The target is an HMA domain-containing protein from unclassified Gemmatimonadota, possibly one domain of a longer chain. The binder is a 94-residue helical minibinder. All structures and binding outcomes here come from computation; nothing has been measured at the bench.

Target: MVTTLDIDGMRTVHCARAIFTSLAAVDGIAKAEVVVGRATLEHERPLDQAALAAAVEAAGYRLRATTTDRRQLSLLSDDAHP

Starting design: SILIRKAFRKIKEKIDEVEDPELKEILKKMLKLAIKMVENVPENSPSGLSAEEYAKEFLDDINVIINIYKEKGDVKKARFFAKQFIKLLEEEMN

Co-folded model of the target and the binder:
Amino acid sequence: MVTTLDIDGMRTVHCARAIFTSLAAVDGIAKAEVVVGRATLEHERPLDQAALAAAVEAAGYRLRATTTDRRQLSLLSDDAHP
Amino acid sequence: SILIRKAFRKIKEKIDEVEDPELKEILKKMLKLAIKMVENVPENSPSGLSAEEYAKEFLDDINVIINIYKEKGDVKKARFFAKQFIKLLEEEMN
Repeated sequence: MVTTLDIDGMRTVHCARAIFTSLAAVDGIAKAEVVVGRATLEHERPLDQAALAAAVEAAGYRLRATTTDRRQLSLLSDDAHP
Repeated sequence: SILIRKAFRKIKEKIDEVEDPELKEILKKMLKLAIKMVENVPENSPSGLSAEEYAKEFLDDINVIINIYKEKGDVKKARFFAKQFIKLLEEEMN
């Protein structure tokens, strides 16, 4: 499954790193990529939407929208892909 | 400051205790970059953070990854998140 987060208030790479670290602590996320304005999460089970919003807001930003595609297997590269 | 250096030395000891060789090396690179960033922060940084505030963030970041490894036992997640953190930190330094 892949979930995309639209995040308000992100202006720099520092913002992306802060959100990334907050999301790393959320249970069920296997992989994440954060860029300015957007996070992409790879997970096997449905994520707790309140936990996602709380993580983004704890980093100091606003979760504007989430979109989950349950049919996607993987979109994220870690450069260690066999 | 002396307190920042003590904190980074303590986290280096935690990294040295990581049993997974790939994760250990990634975490060492994270720490080296974090120290370089903290040492090069001007007092009126463009991000608005002081050297102390950056140091706190980087220590928290490293501890989150170590926790994924030690408490969750998820070495794949720990390696992935550490690699992504490095990419983000390198972009921030540019």

The starting design sits on the target mainly through its helices 3 and 4. Helix 3 brings Glu57 to the target's His14 and Arg17, Asp61 to Arg17 and Thr21, and Lys72 to Asp27. Helix 4 lays Phe81 across the target's Phe20, Ala24, Lys31 and Ala32, with Phe80 beside it on Lys31, Ala32 and Asp78. Further along, Phe85 and Leu88 pack on target Arg17, and Glu92 pairs with that same arginine. So the site mixes a greasy patch with several charges, and Arg17 is its busiest residue.

Below, "the baseline" is the best design so far. A mutant's mutations carry forward only if it replaces the baseline.

## Trial 1: Asp61→Glu + Gln84→Arg

Asp61, in helix 3, has a salt bridge with target Arg17 and an H-bond to target Thr21. Gln84, in helix 4, only packs on target Phe20. Introduce Asp61→Glu + Gln84→Arg and what you get is a predicted improvement in binding, so this mutant becomes the baseline. Glu61 keeps the salt bridge but loses the H-bond. Arg84 stays on Phe20 and adds a salt bridge with target Glu33 and an H-bond to the backbone of Ser77. The likely reason is that new charge pairing, though the two mutations aren't separated.

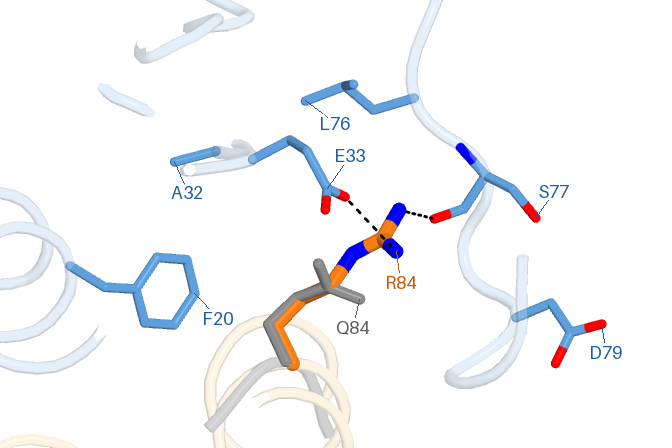
Close-up of Gln84→Arg, old side chain gray, new one orange, and target residues including Phe20, Glu33 and Ser77 blue. Throughout, dashed lines are the polar contacts of just the one model drawn; the text follows the consensus of the predictions, so the two can differ.

## Trial 2: Leu49→Arg + Lys72→Tyr

Leu49, in a loop, packs on target His14. Lys72, in helix 3, has a salt bridge with target Asp27. For the binder carrying Leu49→Arg + Lys72→Tyr, association with the target is predicted to be disfavored relative to the baseline, which stays. Arg49 still packs on His14 and gains an H-bond to it, but Tyr72 finds no steady contact, and Glu57 stops packing on His14. A plausible reason is that tyrosine has no positive charge to offer Asp27.

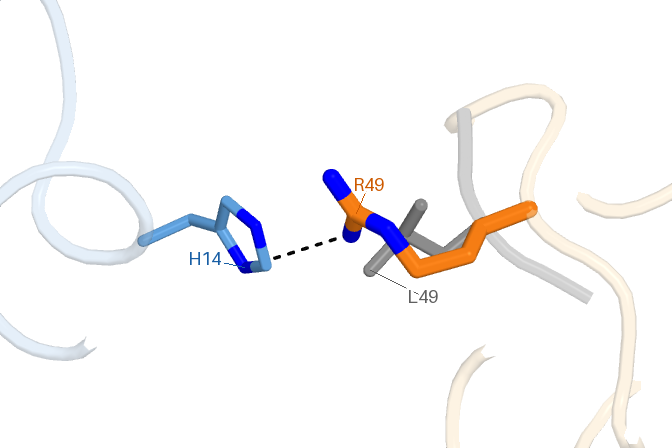
Close-up of Leu49→Arg beside target His14.

## Trial 3: Lys72→Gln + Arg84→Glu

Lys72 again starts with its salt bridge to target Asp27. Arg84 has its salt bridge with target Glu33, the H-bond to the Ser77 backbone and its packing on Phe20. Lys72→Gln + Arg84→Glu vs. the baseline (predicted binding): advantage to the baseline, which is kept. Gln72 only grazes target Ala24, Ala25 and Asp27, while Glu84 keeps Phe20 and nothing else. Both salt bridges are gone, and a glutamate facing Glu33 probably repels it. The pair doesn't say which loss matters more.

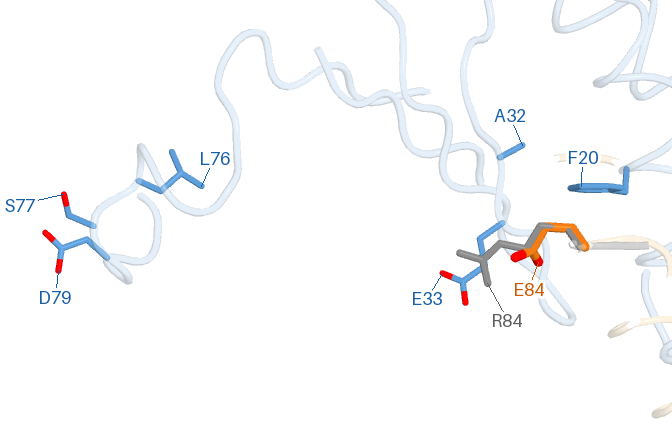
Close-up of Arg84→Glu with target residues including Phe20, Glu33 and Ser77.

## Trial 4: Phe58→Leu + Phe81→Tyr

Phe58, in helix 3, packs on target Arg17. Phe81, in helix 4, covers target Phe20, Ala24, Lys31 and Ala32. Judged against the baseline, this mutant's predicted hold on the target is neither firmer nor looser, and the baseline stays. Leu58 hardly reaches Arg17, though nearby Tyr54 now packs on Arg17 and His14. Tyr81 keeps all four of Phe81's contacts and adds an H-bond to the backbone of Ala32, while Lys77 loses two of its backbone H-bonds. The gains and losses may simply cancel.

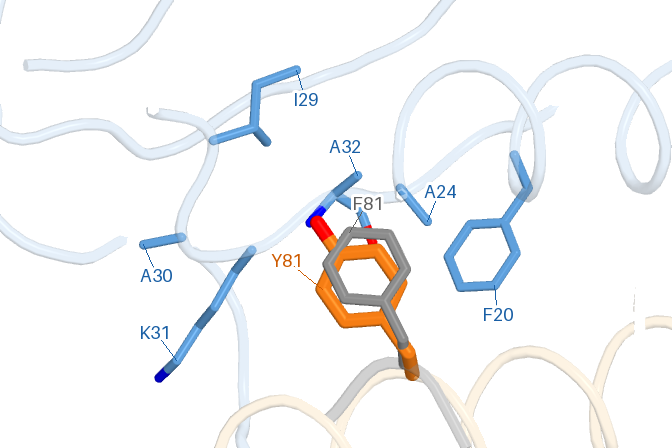
Close-up of Phe81→Tyr with target residues including Phe20, Ala24, Lys31 and Ala32.

## Trial 5: Phe80→Val + Glu92→Ala

Phe80, in helix 4, packs on target Lys31, Ala32, Leu76 and Asp78. Glu92, near the end of that helix, packs on target His14 and has a salt bridge with Arg17. One would expect this mutant to bind the target much more weakly than the baseline, which remains in place. Val80 only brushes Ala30 and Lys31, and Ala92 has no steady contact. Valine is smaller than phenylalanine and alanine carries no charge, so packing and a salt bridge go together; their shares can't be split.

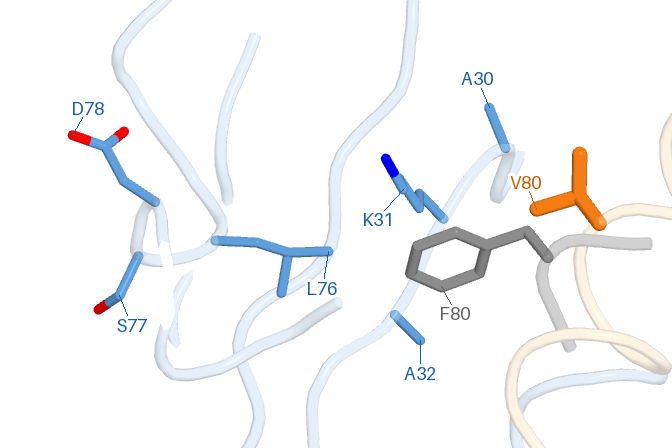
Close-up of Phe80→Val with target residues including Lys31, Ala32, Leu76 and Asp78.

## Trial 6: Lys72→Gln + Glu92→Asp

Lys72 holds target Asp27 by a salt bridge, and Glu92 holds target Arg17 the same way while packing on His14. Introduce Lys72→Gln + Glu92→Asp and what you get is a predicted decline in binding; the baseline is unchanged. Asp92 keeps the salt bridge but, being shorter, drops His14. Gln72 is again left with glancing contacts. Losing the charge at 72 is a likely contributor, but the pair doesn't prove it.

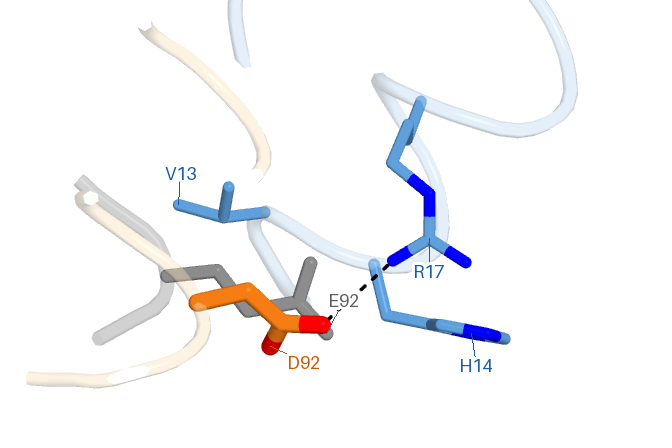
Close-up of Glu92→Asp with target Val13, His14 and Arg17.

## Trial 7: Glu61→Asp + Glu91→Leu

Glu61 packs on target Arg17 and Thr21 and has a salt bridge with Arg17. Glu91, in helix 4, packs on target Val13. For the binder carrying Glu61→Asp + Glu91→Leu, predicted association with the target is on par with the baseline, which stays. Asp61 keeps the salt bridge and regains an H-bond to Thr21; Leu91 keeps Val13 and adds Pro82. Aspartate and glutamate carry the same charge, which probably explains why either can serve at 61.

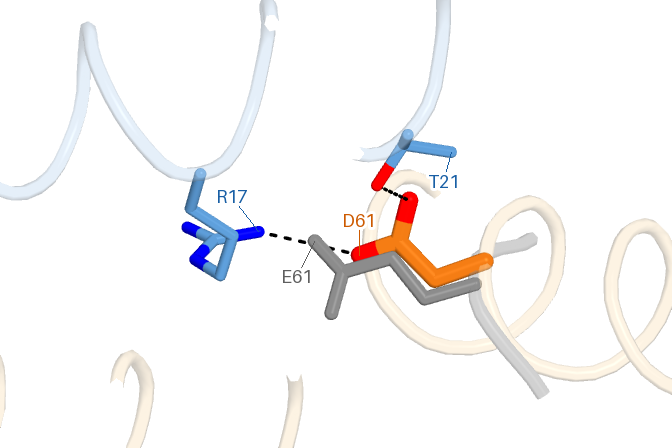
Close-up of Glu61→Asp with target Arg17 and Thr21.

## Trial 8: Phe85→Tyr + Glu91→Met

Phe85, in helix 4, packs on target Arg17, Phe20 and Thr21, and Glu91 packs on target Val13. Phe85→Tyr + Glu91→Met vs. the baseline (predicted binding): advantage to the mutant, which becomes the new baseline. Tyr85 keeps all three contacts and adds an H-bond to Thr21. Met91 still packs on Val13, now with a nonpolar side chain against a nonpolar one. Either change could be helping.

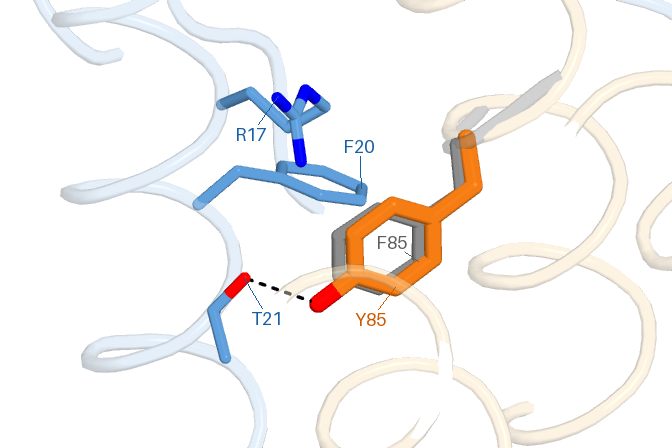
Close-up of Phe85→Tyr with target Arg17, Phe20 and Thr21.

## Trial 9: Phe80→Tyr + Glu92→Tyr

Phe80 packs on target Lys31 and Ala32. Glu92 packs on target Val13 and His14 and has its salt bridge with Arg17. Judged against the baseline, this mutant's predicted hold on the target is much looser, so the baseline stays. Tyr80 still packs on Lys31 and makes an H-bond to the backbone of Ala32, whereas Tyr92 keeps only His14. The missing negative charge opposite Arg17 is a reasonable suspect, though Tyr80 can't be cleared.

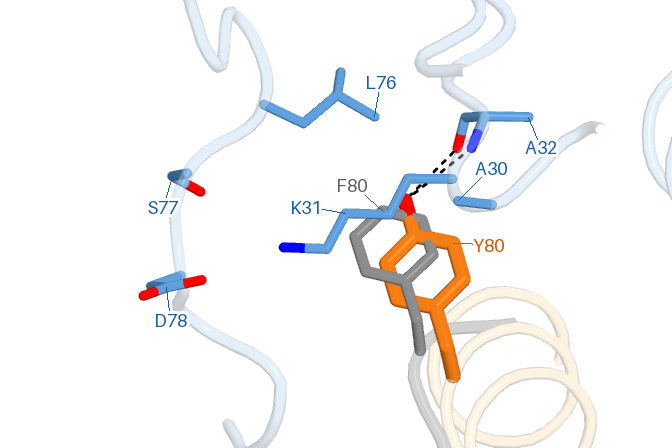
Close-up of Phe80→Tyr with target residues including Lys31, Ala32 and Asp78.

## Trial 10: Lys29→Glu + Glu71→Lys

Lys29, in helix 2, and Glu71, in helix 3, have no steady contact with the target. One would expect this mutant to bind the target more tightly than the baseline, and it takes over as the baseline. Neither new residue touches the target either. The H-bond from Tyr85 to target Thr21 and the packing of Leu89 on target Arg17 even drop out of the model. The contacts don't explain this gain.

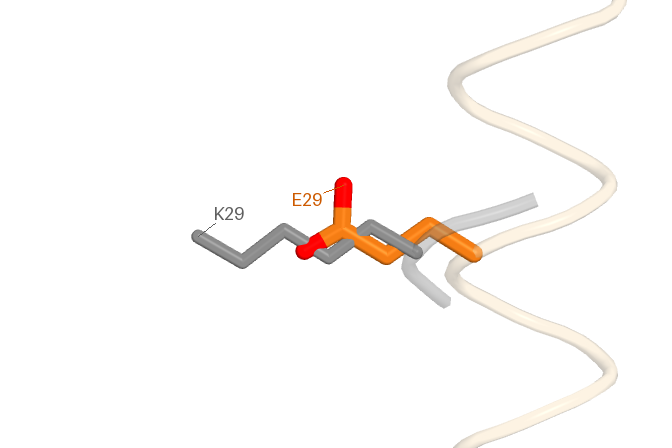
Close-up of Lys29→Glu, with no target residue close enough to be drawn.

## Trial 11: Phe81→Arg + Glu92→Tyr

Phe81 packs on target Phe20, Ala24, Lys31 and Ala32, and Glu92 pairs with target Arg17 and packs on His14. Introduce Phe81→Arg + Glu92→Tyr and what you get is a large predicted decline in binding, leaving the baseline as it was. The model no longer settles on a placement, so there are no new contacts to read. A likely reason is that a charged residue at 81 suits neither the greasy patch nor neighboring Lys31.

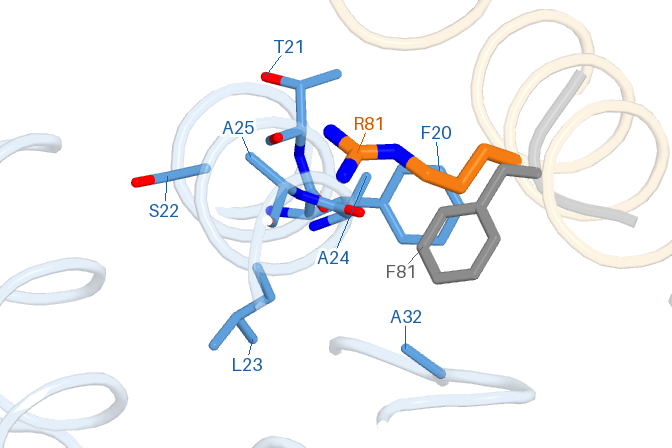
Close-up of Phe81→Arg laid onto the earlier design's pose, with target residues including Phe20, Ala24 and Ala32.

## Trial 12: Phe81→Val + Leu88→Val

Phe81 starts with the same four target contacts, and Leu88, further along helix 4, packs on target Arg17 and Phe20. For the binder carrying Phe81→Val + Leu88→Val, predicted association with the target is strongly disfavored relative to the baseline, which is retained. Again no reliable placement emerges. Both replacements are nonpolar but smaller, so lost bulk is the probable cause, without saying at which position.

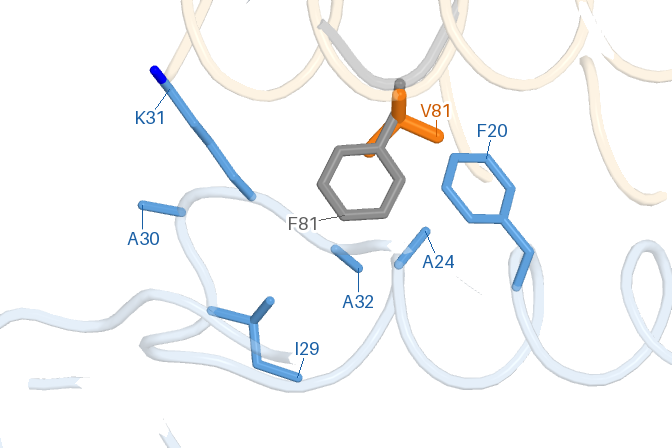
Close-up of Phe81→Val laid onto the earlier design's pose, with target residues including Phe20, Ala24, Lys31 and Ala32.

## Trial 13: Arg84→Glu + Glu92→Asp

Arg84 has its salt bridge with target Glu33, an H-bond to the Ser77 backbone and packing on Phe20; Glu92 holds target Arg17 and His14. Arg84→Glu + Glu92→Asp vs. the baseline (predicted binding): a large advantage to the baseline, which stays. Glu84 keeps only Phe20, and Asp92 only the salt bridge. Tyr85 regains its H-bond to Thr21, but that evidently doesn't compensate. Like charges at 84 and Glu33 are again the likeliest problem.

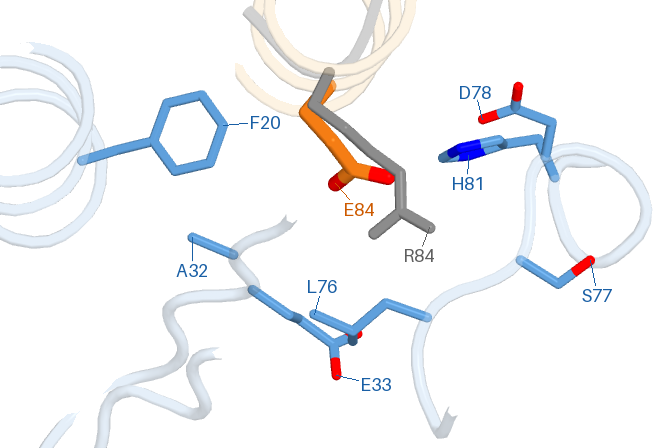
Close-up of Arg84→Glu with target residues including Phe20, Glu33 and Ser77.

## Trial 14: Lys83→Leu + Lys87→Arg

Lys83 just grazes target Asp78, and Lys87 packs on target Ala80; both are in helix 4. Judged against the baseline, this mutant's predicted hold on the target is neither firmer nor looser, and the baseline stays. Leu83 skims Asp78 and Ala80, while Arg87 skims Ala80 and His81. Contacts this light, before and after, probably carry little weight.

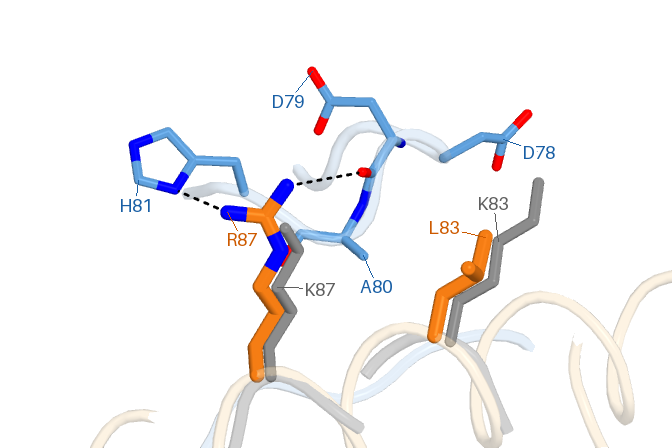
Close-up of Lys87→Arg and Lys83→Leu with target Asp78, Asp79, Ala80 and His81.

## Trial 15: Glu57→Gly + Phe81→Asp

Glu57, in helix 3, has an H-bond to target His14 and a salt bridge with Arg17. Phe81 fills its usual place on target Phe20, Ala24, Lys31 and Ala32. One would expect this mutant to bind the target far more weakly than the baseline, which remains. No dependable placement is predicted. Glycine has no side chain to replace Glu57's contacts, and a charged aspartate is a poor match for a greasy patch; either could be to blame.

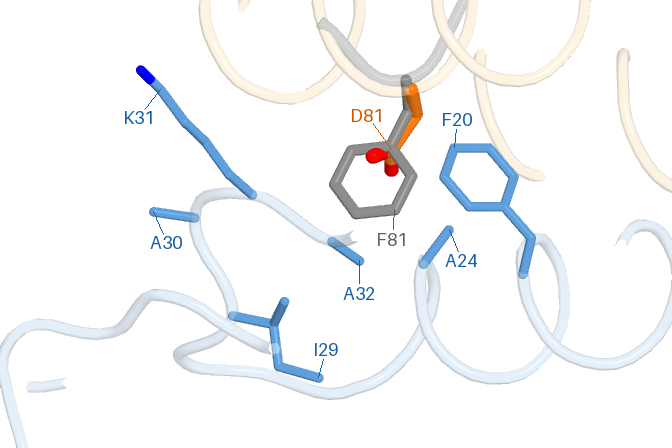
Close-up of Phe81→Asp laid onto the earlier design's pose, with target residues including Phe20, Ala24, Lys31 and Ala32.

## Trial 16: Glu61→Asp + Tyr85→Phe

Glu61 has its salt bridge with target Arg17, and Tyr85 packs on target Arg17, Phe20 and Thr21. Introduce Glu61→Asp + Tyr85→Phe and what you get is a predicted decline in binding; the baseline is kept. Yet Asp61 keeps the salt bridge and gains an H-bond to Thr21, and Phe85 keeps all of Tyr85's packing. The contacts don't account for the loss. Since Asp61 came out level in Trial 7, suspicion leans toward the missing tyrosine hydroxyl.

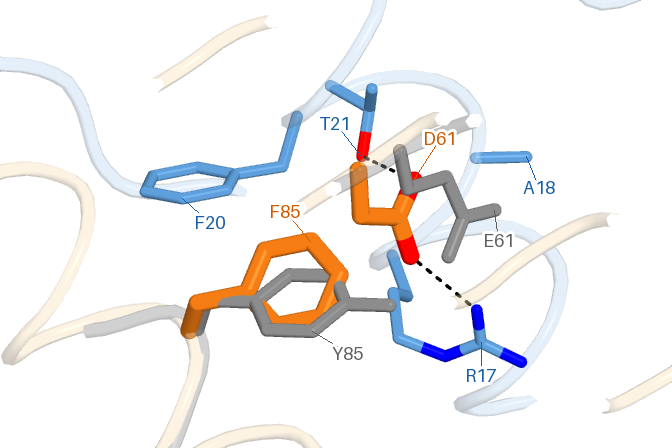
Close-up of Tyr85→Phe and Glu61→Asp with target Arg17, Ala18, Phe20 and Thr21.

## Trial 17: Leu88→Tyr + Glu92→Asp

Leu88 packs on target Arg17 and Phe20, and Glu92 on His14, with a salt bridge to Arg17. For the binder carrying Leu88→Tyr + Glu92→Asp, predicted association with the target is on par with the baseline, which stays. Tyr88 reaches further, adding target Ala16 and Val34 and an H-bond to the Val34 backbone. Asp92 keeps only the salt bridge. The larger side chain at 88 may be offsetting the shorter one at 92.

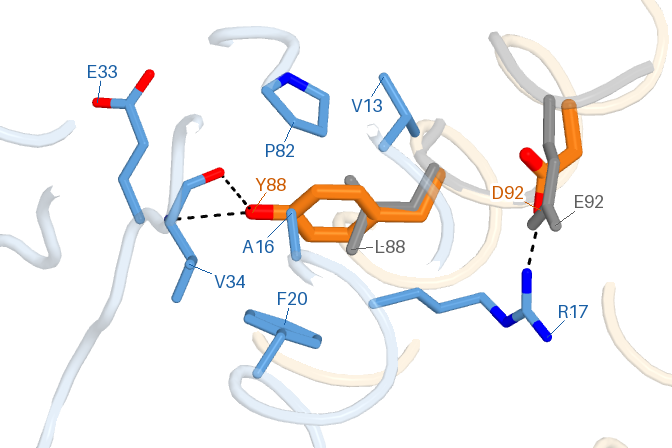
Close-up of Leu88→Tyr and Glu92→Asp with target residues including Arg17, Phe20 and Val34.

## Trial 18: Phe58→Met + Tyr85→Leu

Phe58 packs on target Arg17, and Tyr85 on target Arg17, Phe20 and Thr21. Phe58→Met + Tyr85→Leu vs. the baseline (predicted binding): a large advantage to the baseline, which holds. Met58 scarcely meets Arg17, and Leu85 loses Thr21. Small packing gains by Ser47, Val64 and Ile68 don't rescue it. Both mutations remove an aromatic ring near Arg17, a plausible shared cause.

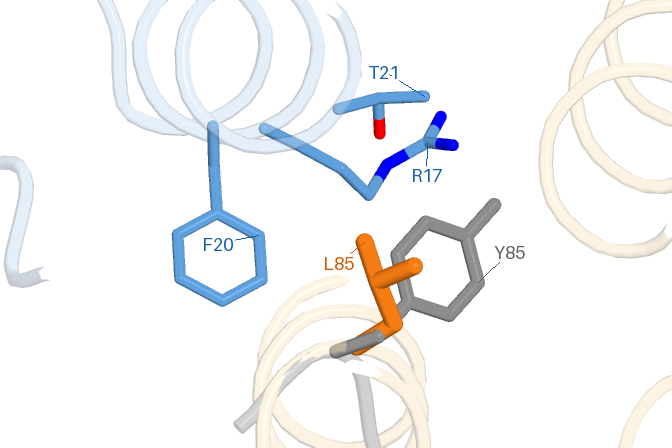
Close-up of Tyr85→Leu with target Arg17, Phe20 and Thr21.

## Trial 19: Glu57→Trp + Leu88→Gln

Glu57 has its H-bond to target His14 and salt bridge with Arg17, and Leu88 packs on target Arg17 and Phe20. Judged against the baseline, this mutant's predicted hold on the target is far looser, so the baseline stands. Trp57 barely meets Arg17. Gln88 makes an H-bond to the Val13 backbone but loses Phe20. The lost negative charge at 57 likely hurts, with the more polar residue at 88 a possible second cost.

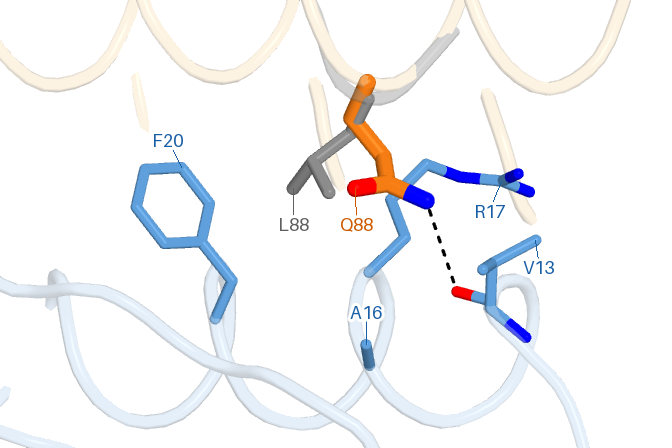
Close-up of Leu88→Gln with target Val13, Ala16, Arg17 and Phe20.

## The final design and what this target wants

The overall best is the Trial 10 mutant, which carries Lys29→Glu, Asp61→Glu, Glu71→Lys, Gln84→Arg, Phe85→Tyr and Glu91→Met. It is predicted to bind far better than the starting design.

Final design: SILIRKAFRKIKEKIDEVEDPELKEILKEMLKLAIKMVENVPENSPSGLSAEEYAKEFLDEINVIINIYKKKGDVKKARFFAKRYIKLLEMEMN

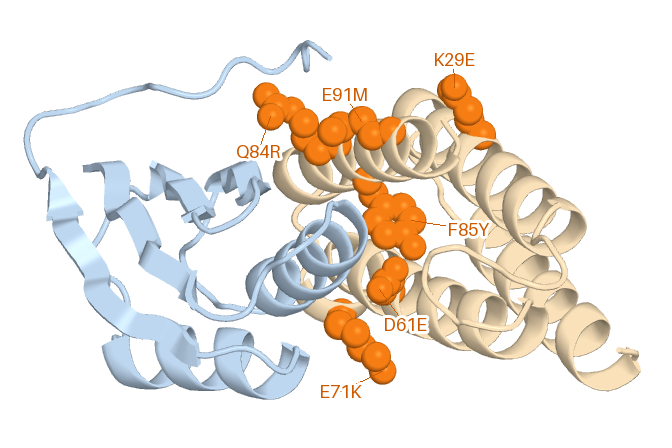
The whole final complex, target pale blue and binder pale orange, with the side chains that differ from the start as orange spheres.

The predictions favor a large aromatic at 81, over the target's Phe20, Ala24, Lys31 and Ala32: Phe and Tyr both serve, while every mutant with Val, Arg or Asp there fares far worse. Phe80 looks worth keeping, though its replacements were only tried alongside changes at 92. At 85, Tyr looks best, with Leu a likely poor choice. Position 88 seems to want a sizeable side chain, Leu or Tyr.

Around target Arg17, keep negative charge at 57, 61 and 92. Asp or Glu works at 61; at 92, Glu is the safer choice, and Asp came out level only beside Tyr88. Positive charge suits 72, facing Asp27, and 84, facing Glu33; avoid Glu at 84. A nonpolar residue fits 91, against Val13. Positions 83 and 87 look tolerant.

Most of these mutations came in pairs, so treat the individual credits as leanings. The gain from 29 and 71, far from the target, remains unexplained.